# Reshaping a nanobody against a DUF4242 protein

The target is a bacterial DUF4242 domain-containing protein.

Target sequence: MRGTISSDGEISMPRYLVTRTLPPLSQEQLAAVGKSVVATCDRMGMQWVRSHITSDGKRSFCEFEAPSAEACRKHAEAAGLPVDEVIAIGAEIGPDQFR

Starting nanobody, numbered sequentially along the chain: QVQLQESGGGLVQAGGSLRLSCAGSGRIFDDYVLAWFRQAPGKEREFVSSIFGSAGLTVYRDSVKGRFTIARDNAANAVYLQMNSLKPEDTAVYYCAAIDGVNLKSYWGQGTQVTVSS

Structure prediction before any mutation:
Amino acid sequence: MRGTISSDGEISMPRYLVTRTLPPLSQEQLAAVGKSVVATCDRMGMQWVRSHITSDGKRSFCEFEAPSAEACRKHAEAAGLPVDEVIAIGAEIGPDQFR
Amino acid sequence: QVQLQESGGGLVQAGGSLRLSCAGSGRIFDDYVLAWFRQAPGKEREFVSSIFGSAGLTVYRDSVKGRFTIARDNAANAVYLQMNSLKPEDTAVYYCAAIDGVNLKSYWGQGTQVTVSS
Repeated sequence: MRGTISSDGEISMPRYLVTRTLPPLSQEQLAAVGKSVVATCDRMGMQWVRSHITSDGKRSFCEFEAPSAEACRKHAEAAGLPVDEVIAIGAEIGPDQFR
Repeated sequence: QVQLQESGGGLVQAGGSLRLSCAGSGRIFDDYVLAWFRQAPGKEREFVSSIFGSAGLTVYRDSVKGRFTIARDNAANAVYLQMNSLKPEDTAVYYCAAIDGVNLKSYWGQGTQVTVSS
């Protein structure tokens, strides 16, 4: 049983979680990396949804809408960034769905 | 417009060192991301290292941290990869890339072979 749910019925691009190991970034460095990610998304027709960065700053978990896992790997290549894993996201759930 | 050419590859024994060079034939601006990738036979091209020159950030894949150092030389219009403590698993064709985020262009070299014998 799987639960891909689209509440409005629209067909959306698949979603992926890209994990990375990076040194902790200063604000200037994060801005440079972020600009690279955004520009590369714009060029490739991908959507950067959000990123989570661990409290020690050494891991990031970056969520993208993209046509494939390979597109996510090509995006990282084009942005000059490492990839540890590209994980397909099948569902997104939260407490509001169960109240 | 940038054309890139790698050099410095070759055959080296495990534990040895090589220094790869990547020379540009057009201006490499400070805000370009400069990177090294590698590809072994039958494998996908993989990230090795990058430098975000304007921000002073160097990034390495885990397996090369502490052994490889990326550096840029603006006067020479070049980027380098110093590779120390080489292992057989480092054997690959190494590619240099320059990424112009402003114009949404990426420039790639033709690659240089690195072979590490045991």

All structures and binding changes here come from computer predictions, not from measurements.

## 1. L104G and K105E

Swapping L104G and K105E together in CDR3 is predicted to strengthen binding greatly over the starting nanobody. L104 lay against the target's helical A39 and R43, which glycine only grazes. K105 placed a positive charge near that arginine, whereas E105 rests against it and forms a salt bridge. The charge reversal plausibly outweighs the lost contacts, including the nanobody's S106 hydrogen bond to R43, though neither swap is tested alone. This design becomes the reference.

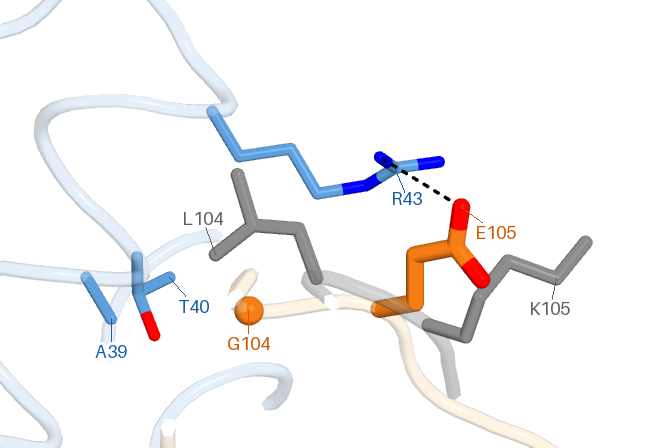
L104G and K105E beside target A39, T40 and R43, with old side chains gray, new ones orange and target residues blue. These views use one predicted model apiece and draw its polar contacts as dashes; the description keeps to bonds found in a majority of the models.

## 2. L57Y and G104N

With L57Y in CDR2 and G104N in CDR3, predicted binding is sharply reduced. In the reference, L57 nestles against the target's L25 and Q29, and G104 skims the helix bearing R43. Both replacements are larger and more polar, but the complex cannot be placed reliably, so the cause remains open.

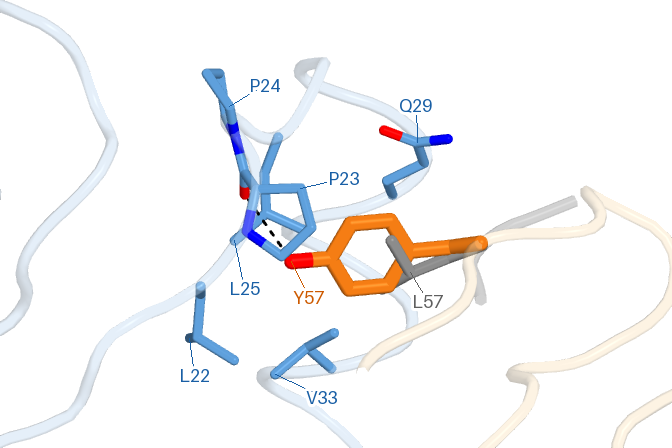
L57Y with target P23, L25, Q29 and V33.

## 3. F52E and G104E

The design carrying F52E and G104E is a far poorer predicted binder. No dependable pose emerges. In the reference, F52 of CDR2 covers the target's hydrophobic A32, V33 and L81. Burying a carboxylate there would probably be costly, although G104E may also contribute.

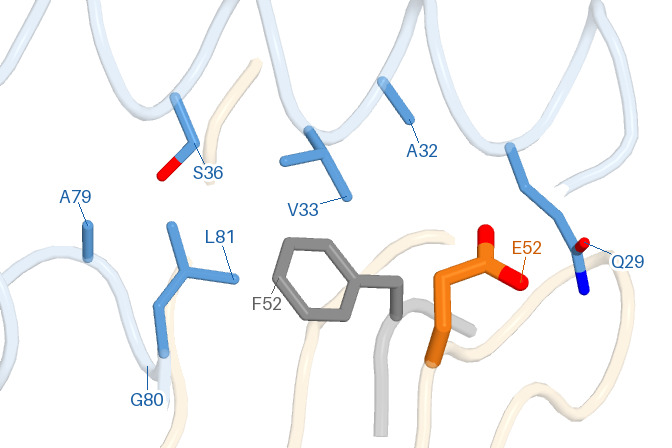
F52E with target A32, V33 and L81.

## 4. V33I and T58P

Combining V33I in CDR1 with T58P in CDR2 makes the modelled interaction much weaker. Isoleucine, like valine, only brushes the target's S36 and A79, while proline gives up threonine's faint touch on target P23. The nanobody's A55 also loses its backbone hydrogen bond to target Q29. Proline restricts the backbone and may distort CDR2, but the two swaps cannot be separated.

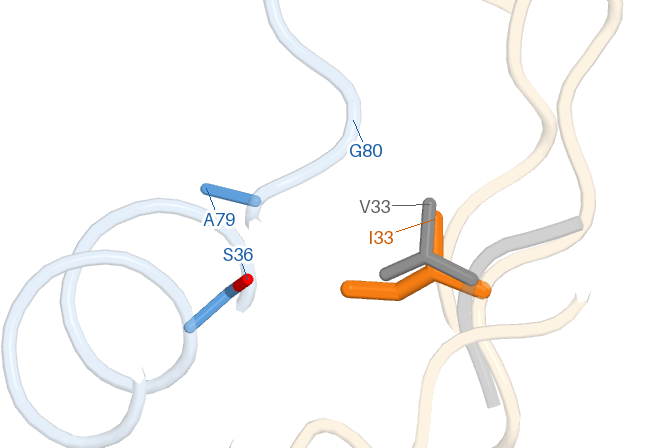
V33I with target S36, A79 and G80.

## 5. S54R

On its own, S54R in CDR2 is expected to reduce affinity. Arginine might seem a natural partner for the target's nearby E28, yet it makes only the same glancing contact as serine, with no salt bridge. The contacts do not explain the decline.

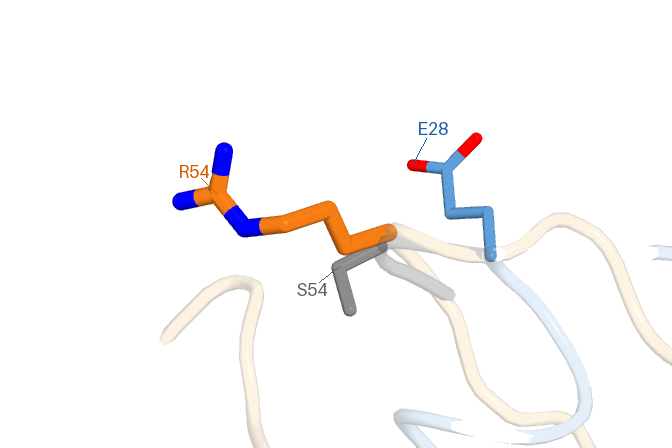
S54R beside target E28.

## 6. V33I and L57V

Pairing V33I with L57V is predicted to weaken binding considerably. I33 stays at the fringe of the interface, while the shorter V57 keeps contact with the target's Q29 but no longer reaches L25. Nanobody residues F52 and I99 lose their hold on target A32 and A79, respectively, and A55 loses its hydrogen bond to Q29. A new backbone bond from G104 to target R43 apparently cannot offset this loosening.

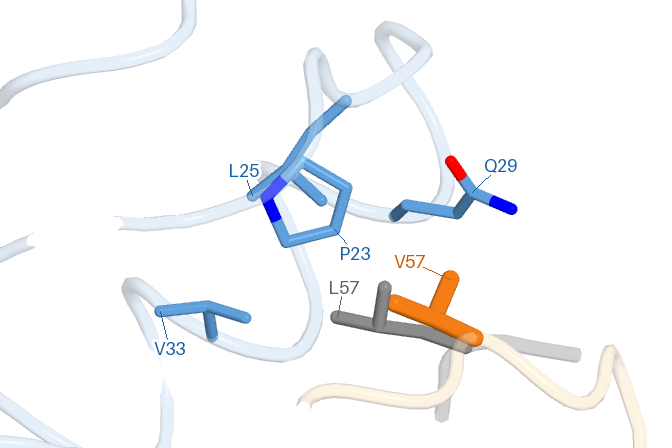
L57V with target P23, L25, Q29 and V33.

## 7. L57R

Predicted binding is greatly reduced by L57R alone. The model finds no convincing arrangement for the complex. A long, charged side chain seems ill suited to the spot where leucine meets the target's nonpolar L25.

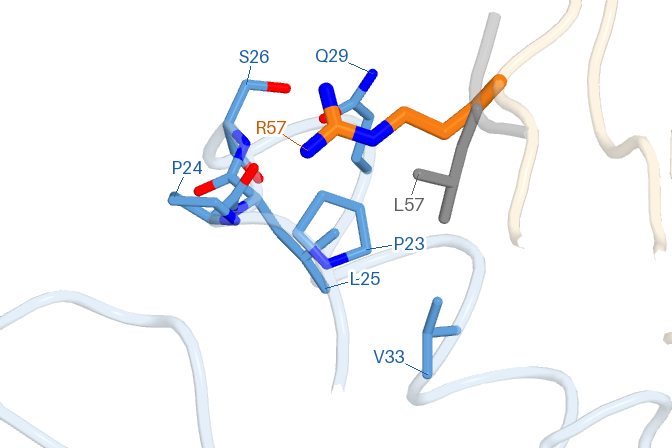
L57R laid onto the reference pose, with target P23, L25, Q29 and V33.

## 8. V59H

The CDR2 swap V59H yields a much poorer predicted binder. Valine sits against L22 and P82, nonpolar residues from two target loops. With histidine the pose is uncertain, so the explanation is tentative: a polar ring may fit this greasy surface badly.

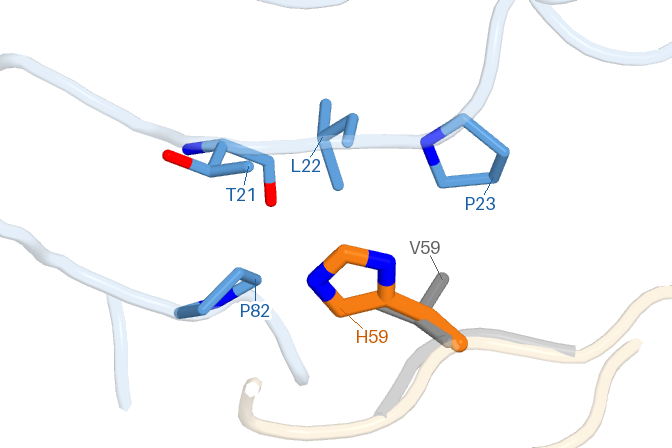
V59H laid onto the reference pose, with target T21, L22, P23 and P82.

## 9. F52L and L57Y

The modelled interaction gets far weaker with F52L and L57Y. L52 retains the target's A32 and V33 but misses L81, while Y57 leaves L25 for E28, Q29 and A32. The nanobody shifts, gaining a salt bridge from framework E44 to target R73 and a backbone hydrogen bond from T58 to Q29. However, A55 lets go of Q29 and V59 leaves target L22. The new polar contacts seem a poor trade for the earlier fit.

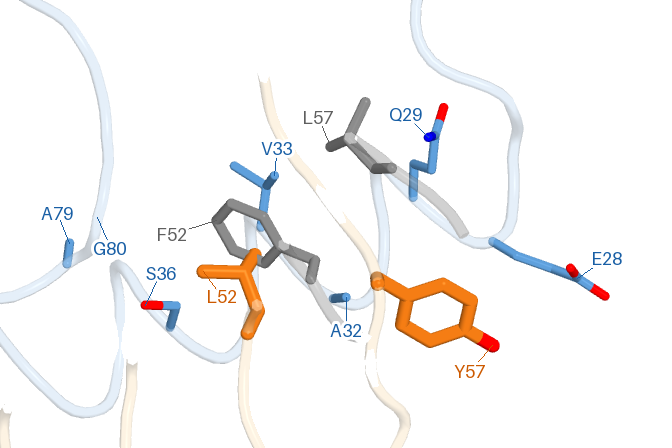
F52L and L57Y with target E28, Q29, A32 and V33.

## 10. G101S

G101S in CDR3 is expected to enhance affinity. Glycine only skirted the target's K35 and A39, whereas serine settles against S36 on the same helix. A small side chain probably fills spare room here, and it may also steady the loop. G101S joins L104G and K105E in the new reference.

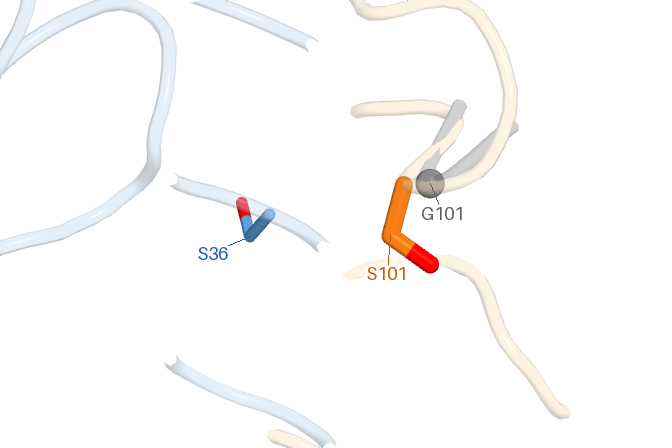
G101S beside target S36.

## 11. V59T and G104V

Together, V59T and G104V are predicted to weaken binding severely. Neither new residue can be positioned with confidence. Threonine keeps valine's shape but brings a hydroxyl to the target's nonpolar L22 and P82, while valine at 104 restricts a backbone that glycine left flexible. Either could be responsible.

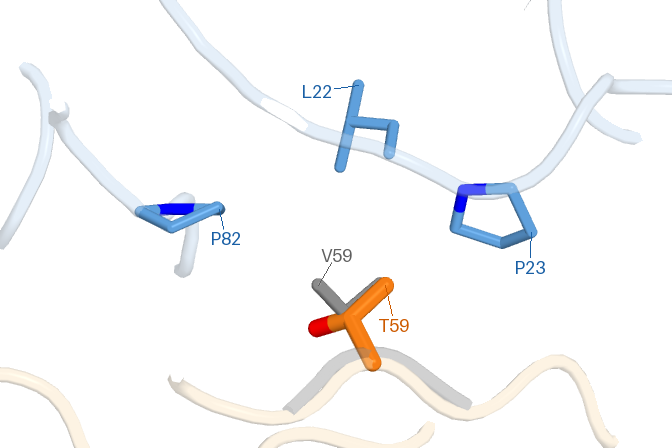
V59T laid onto the reference pose, with target L22, P23 and P82.

## 12. L57S and G104Y

With L57S and G104Y, predicted binding is again heavily reduced. No trustworthy pose is available to show why. Serine removes most of the hydrocarbon that met the target's L25, and tyrosine adds bulk near target R43. Every replacement of G104 so far has come with a second swap, so a need for glycine is unproven.

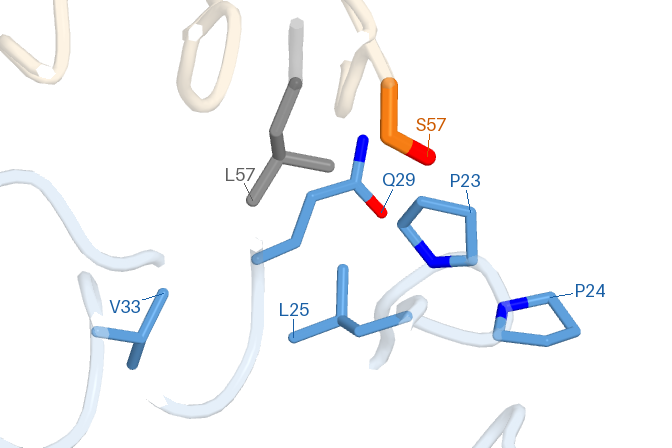
L57S with target P23, L25, Q29 and V33.

## 13. S54K and A55G

The neighboring swaps S54K and A55G are expected to reduce affinity substantially. Lysine lies more closely against the target's E28 than serine did, but forms no salt bridge. G55 keeps the backbone hydrogen bond to target Q29 while giving up alanine's packing, and the nanobody's G56 loses its own bond to Q29. A looser grip on this glutamine may outweigh the added contacts, which include L57 against target P23.

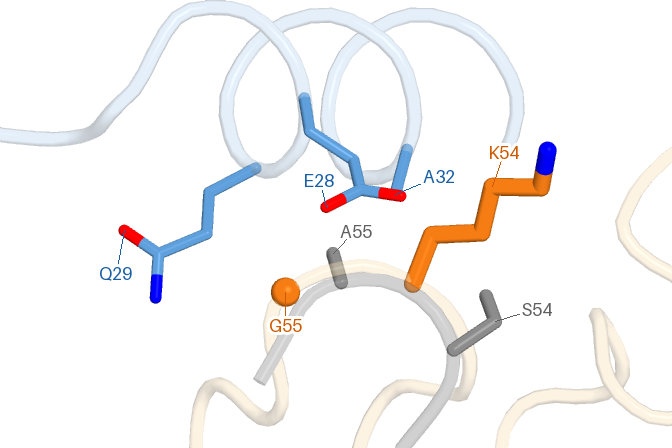
S54K and A55G with target E28, Q29 and A32.

## 14. F52Y and S54R

Introducing F52Y with S54R produces a far poorer predicted binder. Tyrosine preserves phenylalanine's contacts with the target's A32, V33 and L81, and adds a hydrogen bond to the backbone of target A79. Meanwhile R54 has no lasting contact, and G56 loses its bond to target Q29. Since S54R was unfavorable in design 5, tyrosine cannot be assigned the whole loss.

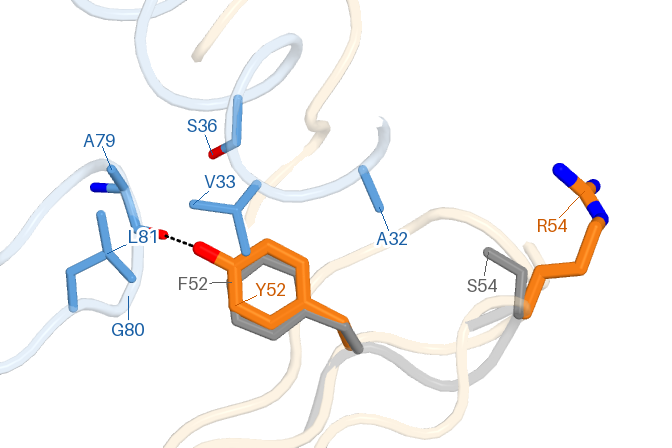
F52Y and S54R with target A32, V33, A79 and L81.

## 15. L57Y

With L57Y as the only swap, the modelled interaction gets weaker. Tyrosine keeps leucine's contacts with the target's L25 and Q29, extends to P23 and V33, and hydrogen-bonds to the P23 backbone. Yet the nanobody's A55 and G56 both lose their backbone bonds to Q29. The larger ring appears to win its contacts at the expense of its neighbors.

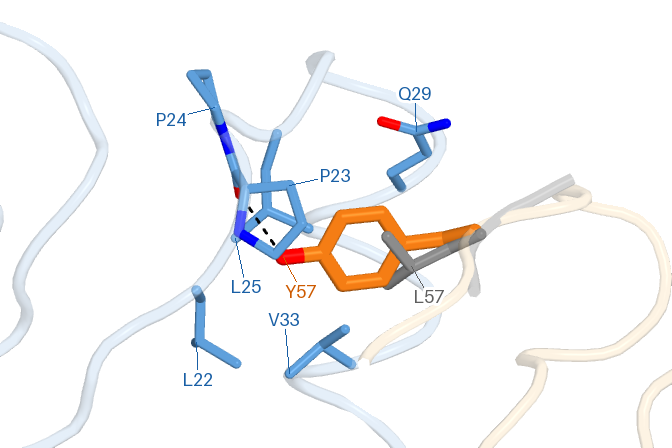
L57Y with target P23, L25, Q29 and V33.

## 16. V59I and S106N

Predicted binding is improved by V59I together with S106N. Isoleucine offers slightly more hydrocarbon to the same target residues that valine touched, L22 and P82. In CDR3, S106 had no persistent partner, whereas asparagine reaches the target's A78, resting against it and hydrogen-bonding to its backbone. Either swap or both may account for the gain, and both enter the reference.

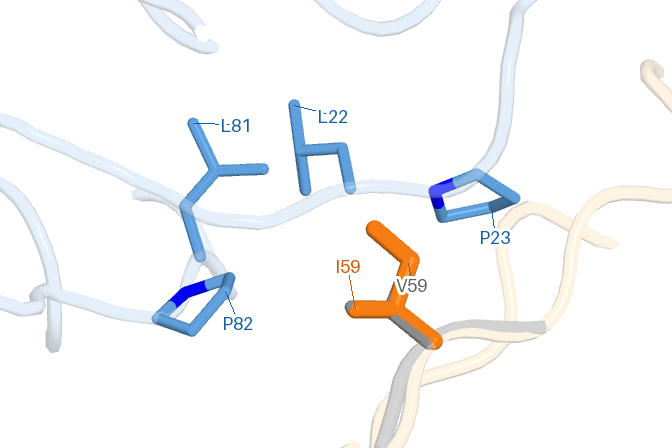
V59I with target L22, P23, L81 and P82.

## 17. F52L and N103D

The combination of F52L and N103D is predicted to weaken binding markedly. Of the target's A32, V33 and L81, leucine holds only V33, and G56 loses its bond to target Q29. In CDR3, D103 remains as loosely associated with target A39 and R43 as asparagine was, with no salt bridge. Reduced hydrophobic coverage is a likely cause, though it is not isolated. The reference stands.

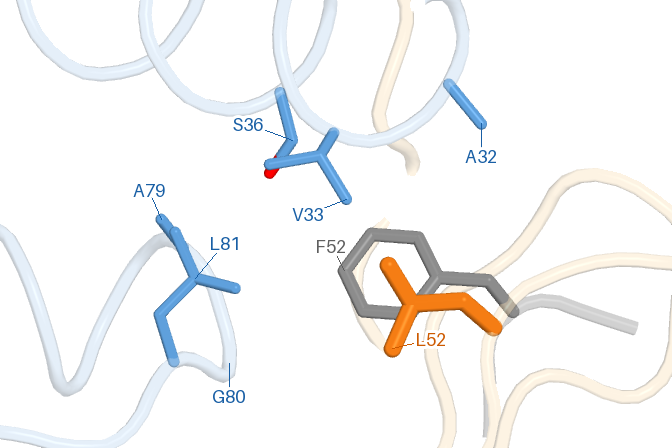
F52L with target A32, V33 and L81.

## The resulting nanobody

Design 16 is the best overall, carrying V59I, G101S, L104G, K105E and S106N. Its interface is modelled with confidence, and it is a far better predicted binder than the start.

Final sequence: QVQLQESGGGLVQAGGSLRLSCAGSGRIFDDYVLAWFRQAPGKEREFVSSIFGSAGLTIYRDSVKGRFTIARDNAANAVYLQMNSLKPEDTAVYYCAAIDSVNGENYWGQGTQVTVSS

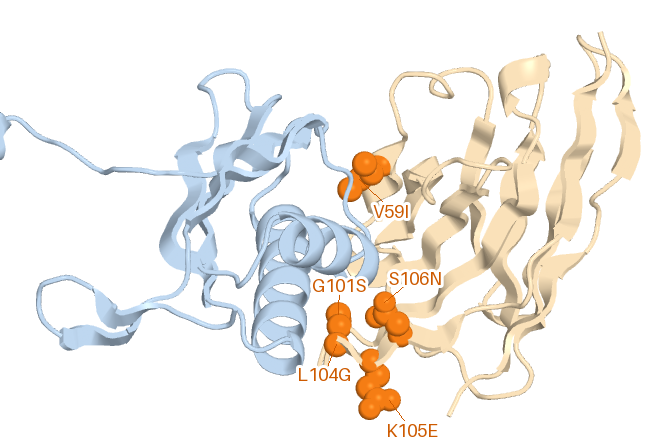
The final complex, with the target pale blue, the nanobody pale orange and side chains that differ from the start as orange spheres.

## What this target wants

The predictions favor a close hydrophobic fit from CDR2: phenylalanine at 52 over the target's A32, V33 and L81, leucine at 57 against L25 and Q29, and isoleucine or valine at 59 against L22 and P82. They also favor keeping the backbone bonds from the nanobody's A55 and G56 to target Q29, since every design that loses either is a poorer predicted binder.

In CDR3, the preferred pattern is a small serine at 101 against target S36, glycine and glutamate at 104 and 105 near R43, and asparagine at 106 reaching A78. The E105 salt bridge of design 1 is not evident in the final model, where the G104 backbone bonds to R43 instead.

Other nanobody contacts are retained but untested: F37, R45 and W108 meet target E77, F47 covers G80 to P82, S50 bonds to the G80 backbone, and I99 rests on A78.

The predictions argue against charged or polar replacements at the hydrophobic CDR2 positions, changing the size of residue 57, and placing a basic residue at 54 merely because target E28 is close. They favor added contacts that leave the existing CDR2 fit intact.